# A helical minibinder against succinate dehydrogenase assembly factor 2

The starting design was a 75-residue helical minibinder, laid against succinate dehydrogenase assembly factor 2 from Geminicoccus with its first two helices forming the interface. Nothing was assayed, so all the structures and effects on binding described here are computed predictions.

Target: MTETTEDRKKRLFYQSHHRGQVENDILLGRFARRHLDSFDDQALDALERLLGEADVDIWAWVTDMQPLPARHDNEVFALLRAEANRKA

Starting design: MSFEEFKREVAEFIIDNMSVVKRSPKAKEMMKLVQRLLGKINGGDEKFREELEKLYKEFVKLVEEQKEKEKAAAQ

The two are predicted to dock like this:
């Protein structure tokens, strides 16, 4: 049975909040609360690919400790970076 | 405060000040040191607690000083 878009959003919302690294739990959780409901299928695909990466790598990219690989150079990661820069 | 509460405080400070940290090479390096030491202390090894708290206070001071410098430059 194929996952519905709504079920997919619930799954990705859960994954964003349950990384196991406190920094990513906070950042990705804030990001998901702000943006996830508005995502179309293309954005959900991009988010799912990003959430498949290791927490240490996601954090290194967001903090510019490592360059962002081209496979994640998309609107979803741009929104994540903007979330990290809020209230600075 | 518990070590887990401390880790959360450090994480929230970094996230809430990420843009400033990213613009300051010294703050980025200090962030790496704080995070590396947090990783070594996993499980509550108290003898590193004082070193970590000192380093975190220096990190906060550096970030706040950078924020004030940037605020003045933007006037």
């Amino acid at each position: 049975m194929t996952e519905t878009t709504e079920d997919r959003k619930k799954r990705l919302f859960y994954q964003s909040h349950h990384r196991g690294q406190v920094e990513n739990d906070i950042l990705l959780g804030r990001f998901a609360r702000r943006h996830l409901d508005s995502f179309d299928d293309q954005a959900l695909d991009a988010l799912e690919r990003l959430l498949g990466e290791a927490d240490v790598d996601i954090w290194a990219w967001v903090t510019d400790m490592q360059p962002l690989p081209a496979r994640h150079d998309n609107e979803v990661f741009a929104l994540l970076r903007a979330e990290a820069n809020r209230k600075a | 405060m518990s070590f887990e509460e401390f880790k959360r405080e450090v994480a929230e400070f970094i996230i809430d000040n990420m843009s400033v940290v990213k613009r300051s090479p010294k703050a980025k390096e200090m962030m790496k040191l704080v995070q590396r030491l947090l990783g070594k202390i996993n499980g509550g090894d108290e003898k590193f607690r004082e070193e970590l708290e000192k380093l975190y206070k220096e990190f906060v001071k550096l970030v706040e000083e950078q924020k004030e410098k940037e605020k003045a430059a933007a006037q």

Helix 1 of the binder made most of the contacts. Its Arg8, Ala11 and Glu12 covered the target's Val22, Glu23 and Ile26. Further along, Ile14, Ile15 and Met18 gathered around the target's Trp59, with Ile15 also reaching Glu23, Ile26 and Leu27. The binder's Asp16 formed a salt bridge with the target's Arg30, and its Lys22 formed another with Asp64. From helix 2, Met31 and Lys32 rested on the target's Thr63 and Met65, while Gln35 hydrogen-bonded to Glu23 and Trp59.

Each mutant carried one edit to the binder and was compared with the baseline, meaning the best design up to that point.

## Facing the target's Thr63 and Asp64

With lysine 22 changed to glutamate, the interface was predicted to become weaker. The lysine had lain against the target's Thr63 and Asp64, pairing with the aspartate and donating a hydrogen bond to the Val62 backbone. Glutamate kept none of this and put a negative charge beside Asp64, while the binder's Gln35 lost its hydrogen bond to Glu23. These costs apparently outweighed relief from the lysine's repulsion with the target's Arg81.

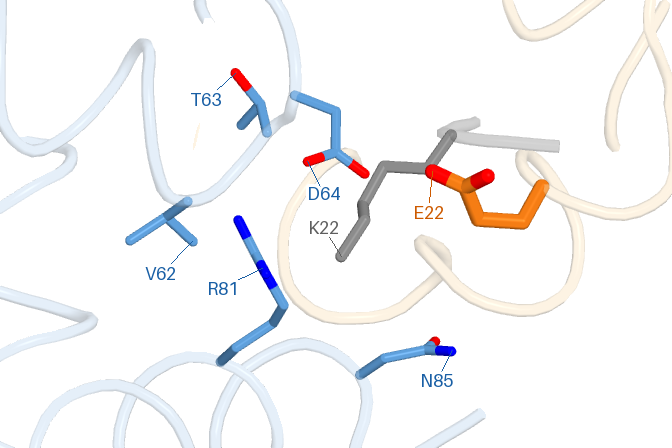
Lysine 22 to glutamate, with the old side chain in gray, the new one in orange, and the target's Val62, Thr63, Asp64, Arg81 and Asn85 in blue. In every panel, a dashed line is a polar contact in that particular model; the text follows the consensus of the predictions, so the two can differ.

The mutant taking lysine 28 to serine showed diminished binding in the model. This helix 2 lysine had only grazed the target's Thr63 and Asp64, and serine made no lasting contact. The hydrogen bond from the binder's Lys22 to Val62 also disappeared. A long side chain may be useful at this edge even when it touches little.

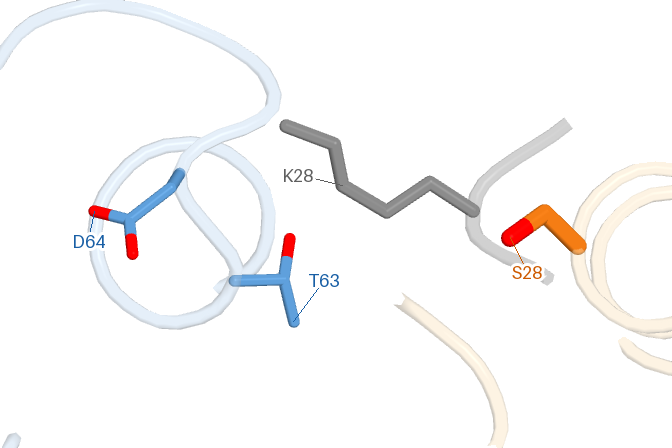
Lysine 28 to serine, near the target's Thr63 and Asp64.

## Along the binder's first helix

The lysine 7 to tyrosine variant was expected to bind worse. The ring settled onto the target's Val22, which the lysine had merely brushed, and the binder's Asn42 gained a hydrogen bond to the target's Gly20 backbone. These added contacts do not explain the result.

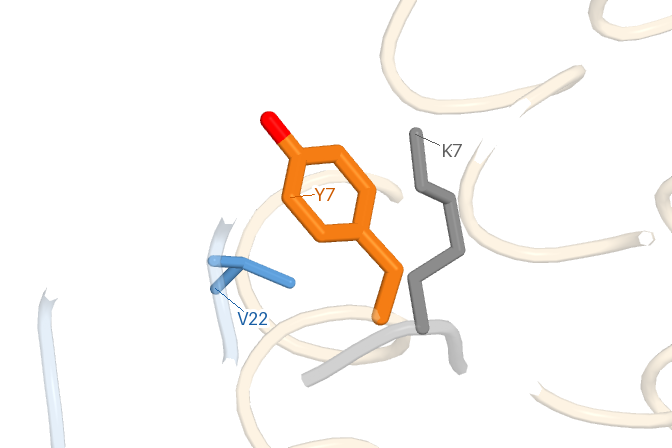
Lysine 7 to tyrosine, beside the target's Val22.

Changing methionine 18 to isoleucine left the computed affinity about the same. Methionine had spanned the target's Trp59, Thr63 and Ala84, whereas the shorter, beta-branched isoleucine held only Thr63. The binder's Lys22 again let go of Val62. Staying hydrophobic may have been enough to avoid a penalty, but the edit was not kept.

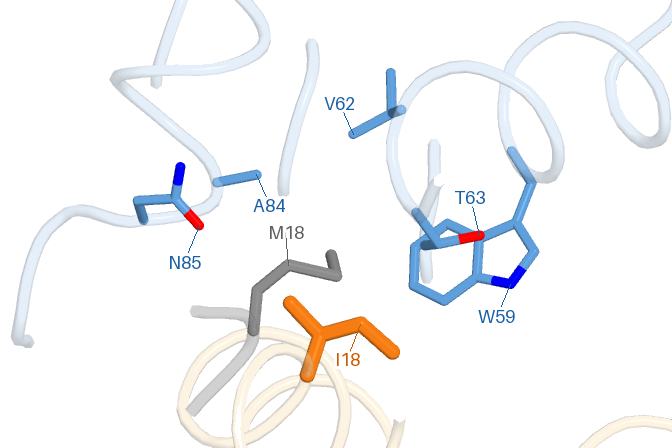
Methionine 18 to isoleucine, among the target's Trp59, Val62, Thr63, Ala84 and Asn85.

With serine 19 changed to proline, the predicted interface was neither clearly stronger nor weaker. Proline lay against the target's Asn85 just as serine had, and the binder's Asp16 picked up a contact with Ala88. Proline often disturbs a helix, but this position seemed to accommodate it. The baseline kept its serine.

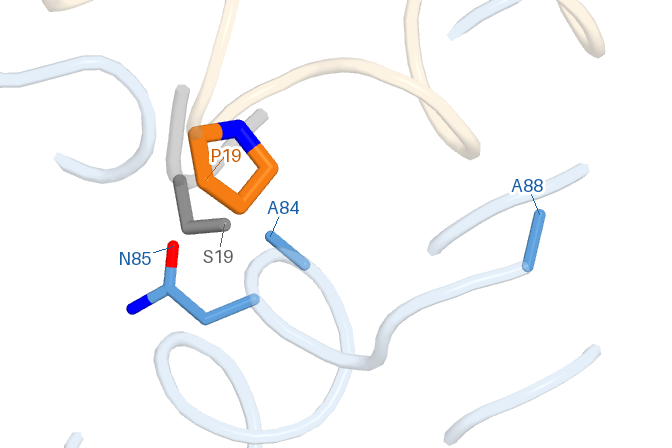
Serine 19 to proline, with the target's Ala84, Asn85 and Ala88.

## The target's stretch from Val62 to Met65

The lysine 28 to leucine mutant roughly preserved the modelled binding. It exchanged a light touch on the target's Thr63 and Asp64 for an equally light one on Met65. The binder's Met18 left Ala84, and its Lys22 lost the bond to Val62. Since that bond had also gone with serine, its loss alone could not account for the serine result. Leucine's larger size or its preference for helices may have compensated. Lysine stayed in the baseline.

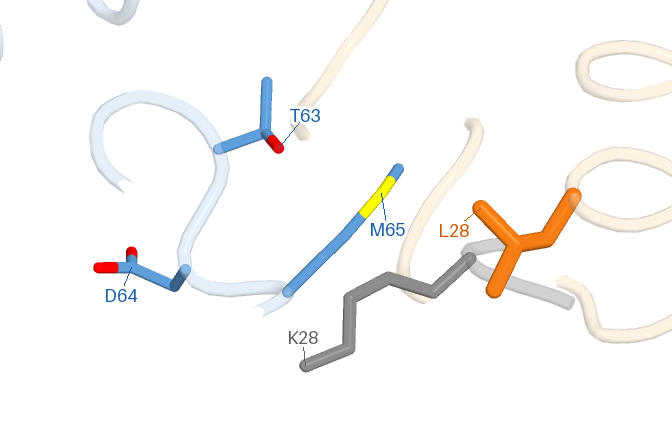
Lysine 28 to leucine, near the target's Thr63, Asp64 and Met65.

The lysine 22 to proline variant was predicted to bind far worse. Proline made no sustained contact with the target, giving up the Asp64 salt bridge, the Val62 hydrogen bond and the packing on Thr63. The binder's Gln35 also lost its bond to Glu23. Both substitutions here suggested a need for lysine's reach and positive charge, and proline's rigid backbone may have added to the cost.

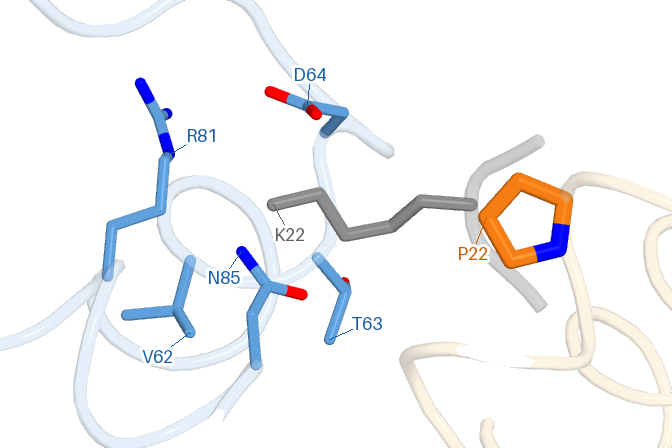
Lysine 22 to proline, with the target's Val62, Thr63, Asp64, Arg81 and Asn85.

## Over the target's Val22 and Ile26

Changing arginine 8 to isoleucine made little difference to the predicted affinity. Arginine had lain across the target's Val22 and Ile26, and isoleucine only skimmed them. New contacts from the binder's Asp16 to Ala88 and from Gln35 to Glu23 may have offset that. The edit was not carried forward.

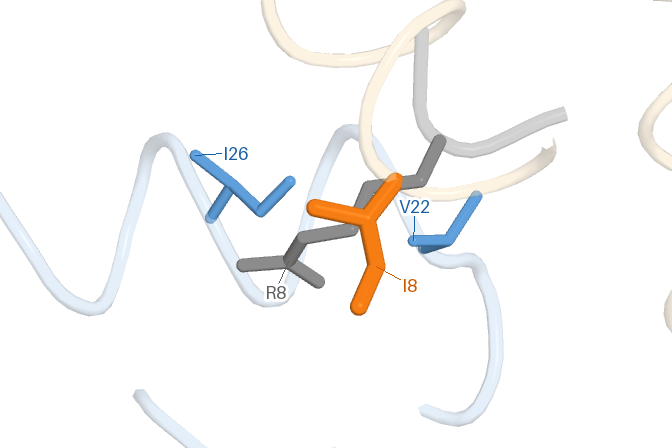
Arginine 8 to isoleucine, by the target's Val22 and Ile26.

With alanine 11 changed to lysine, the interface was expected to become far weaker. Alanine's methyl group had sat directly against the target's Val22 and Glu23. The mutant could not be placed on the target with any confidence, so its contacts could not be read. Most likely there was no room for a long side chain, even a positive one beside a glutamate.

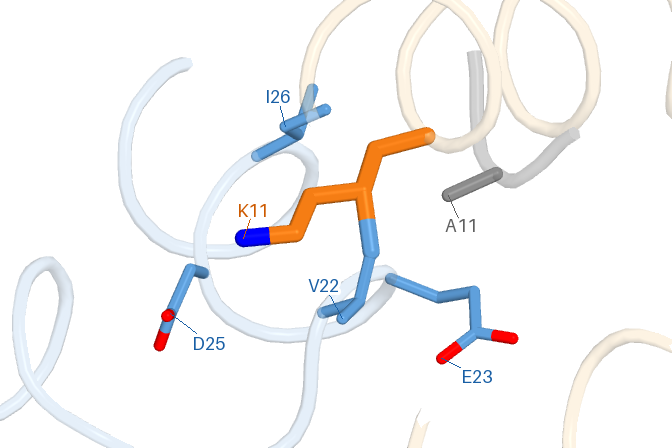
Alanine 11 to lysine, with the target's Val22, Glu23, Asp25 and Ile26.

The glutamate 12 to valine mutant showed enhanced binding in the model and became the baseline. Glutamate had rested on the target's Ile26, while valine made only glancing contact with Ile26 and Arg30, and the binder's Arg8 slipped off Ile26. The contacts therefore offered no clear explanation. One possibility is that a small nonpolar group suited the hydrophobic Ile26 better than a carboxylate, which is costly to shield from water.

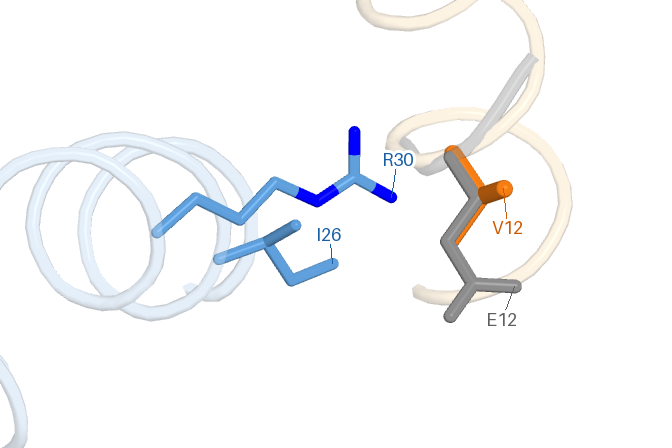
Glutamate 12 to valine, beside the target's Ile26 and Arg30.

## Around the target's Trp59

The methionine 18 to leucine variant was predicted to bind better, and it became the baseline, carrying Val12 with it. Leucine gave up the target's Thr63 but retained Trp59 and Ala84, the contacts isoleucine had lost. Its neighbors in the binder also adjusted. Met31 moved from Thr63 to Trp59, Lys28 formed a hydrogen bond to the Thr63 backbone, and Lys22 gained one to Asn85 while escaping its repulsion with Arg81. Leucine branches further from the backbone than isoleucine and is less flexible than methionine, which plausibly gave it the best fit.

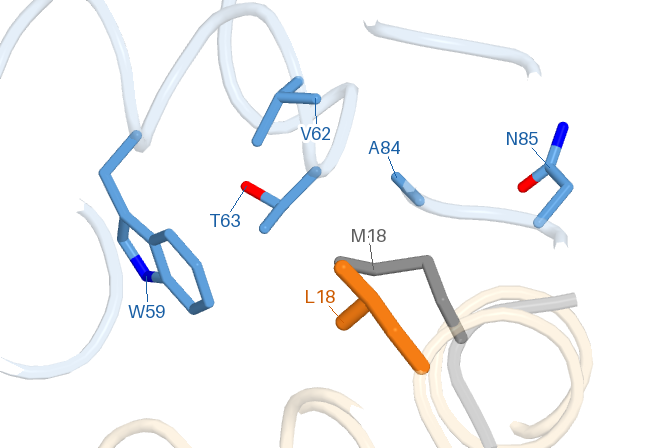
Methionine 18 to leucine, among the target's Trp59, Val62, Thr63, Ala84 and Asn85.

Changing glutamine 35 to leucine brought a loss in computed affinity. In this baseline, the glutamine hydrogen-bonded to the target's Glu23 and lay against Trp59. Leucine touched both but could offer the carboxylate no hydrogen bond. The binder's Leu18 also came off Trp59, and Lys28 lost its bond to Thr63, although Met31 regained contact with that threonine. The position seemed to need a polar tip, so glutamine stayed.

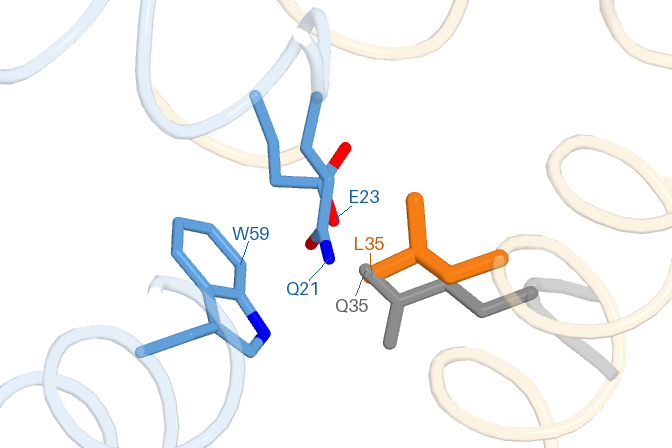
Glutamine 35 to leucine, with the target's Gln21, Glu23 and Trp59.

## The binder's third helix

With lysine 69 changed to alanine, the predicted interface was essentially unchanged. Neither side chain made a lasting contact with the target, which fits a position outside the binding face. The edit was not retained.

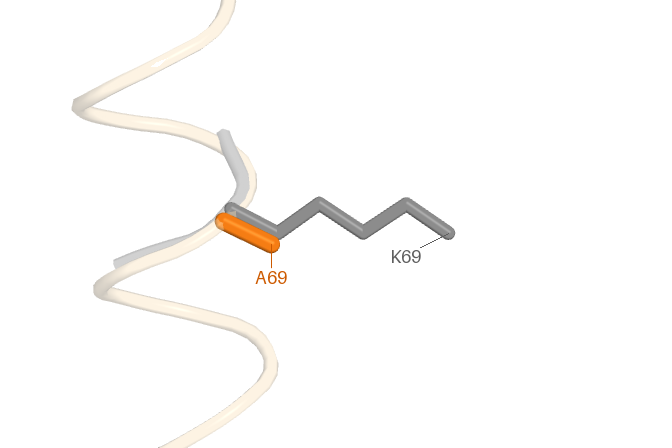
Lysine 69 to alanine, with no target residue close enough to be drawn.

## The target's Val22 and Thr63 patches

The arginine 8 to leucine mutant kept about the same modelled binding. Arginine now rested only on the target's Val22, and leucine lightly touched Val22 and Ile26. As with isoleucine, losing the charge and loosening the contact mattered little, suggesting a tolerant position. Arginine remained.

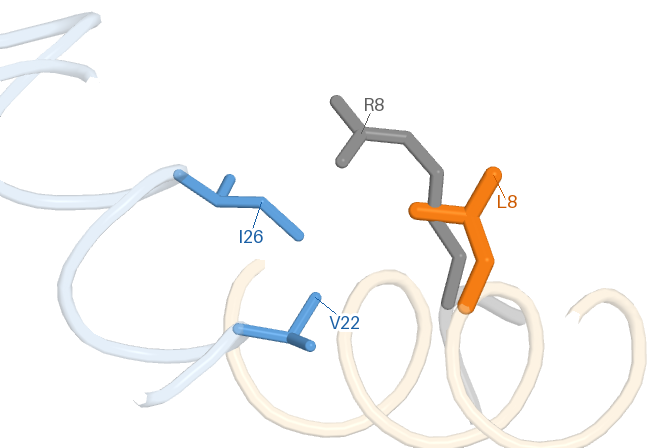
Arginine 8 to leucine, by the target's Val22 and Ile26.

The lysine 28 to asparagine variant was expected to bind worse. Lysine's hydrogen bond to the target's Thr63 backbone gave way to a faint contact with Met65, and the binder's Lys22 lost its bond to Val62. Asparagine, like serine, is short, polar and less suited to a helix than lysine or leucine, which may explain the pattern at this position.

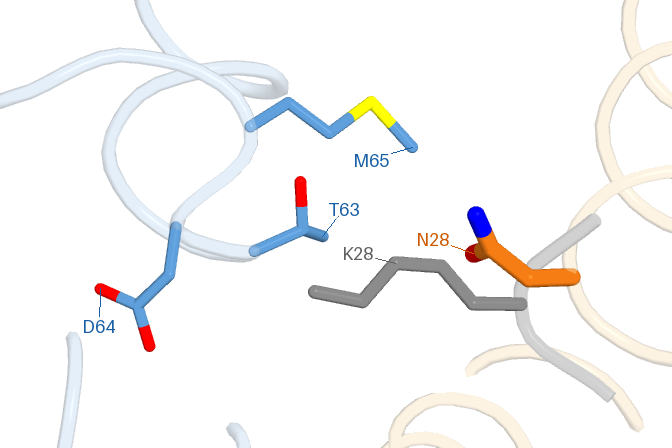
Lysine 28 to asparagine, near the target's Thr63, Asp64 and Met65.

Changing alanine 11 to glutamine lowered the predicted affinity. Glutamine kept alanine's contact with the target's Val22 but lost Glu23, and the binder's Gln35 now lay against Glu23 without hydrogen-bonding to it. The penalty was smaller than with lysine, but it again pointed to limited space.

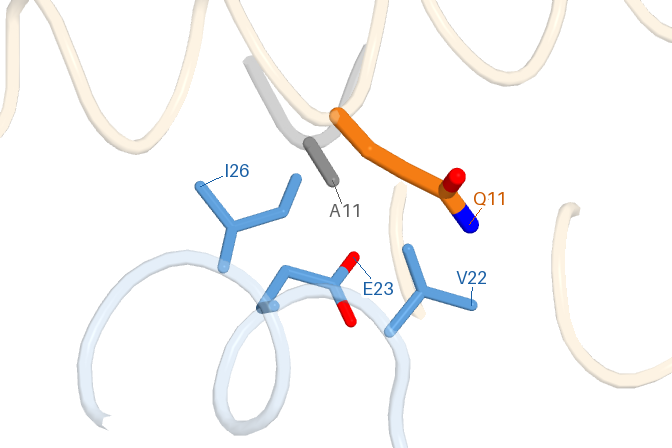
Alanine 11 to glutamine, with the target's Val22, Glu23 and Ile26.

## The whole interface

The best design carried two edits, glutamate 12 to valine and methionine 18 to leucine. It was predicted to bind far better than the starting design, with a confidently modelled interface in which Val12 sat against the target's Ile26.

Final design: MSFEEFKREVAVFIIDNLSVVKRSPKAKEMMKLVQRLLGKINGGDEKFREELEKLYKEFVKLVEEQKEKEKAAAQ

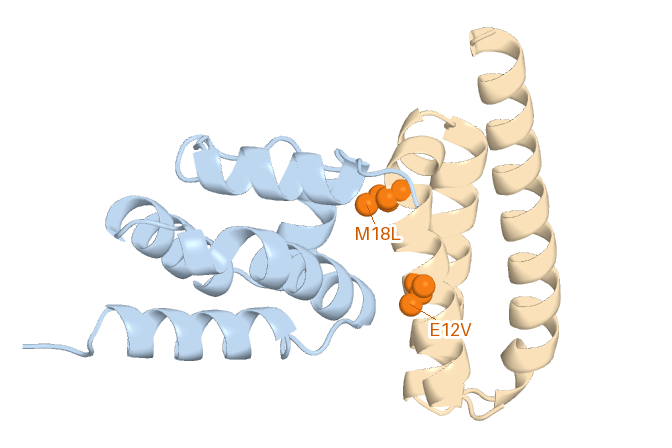
The final complex, with the target in pale blue, the binder in pale orange, and the side chains that differ from the start as orange spheres.

## What this target wants

The predictions favored a hydrophobic center on the binder. Leucine suited position 18, between the target's Trp59 and Ala84, and valine was preferred to glutamate at 12, over Ile26. The binder's Ile14, Ile15 and Met31 completed the packing on Trp59, and its Asp16 paired with Arg30, though none of those four was varied.

Around that center, the predictions favored specific polar partners. The binder's Lys22 served the target's Asp64, Asn85 and Val62 backbone, Gln35 supplied a hydrogen bond to Glu23, and Lys28 reached the Thr63 backbone. Position 11 did best as a small alanine, whereas positions 8, 19 and 69 tolerated the substitutions tried.

The changes to avoid, by these predictions, were long side chains at 11, glutamate or proline at 22, short polar residues at 28, leucine at 35 and tyrosine at 7.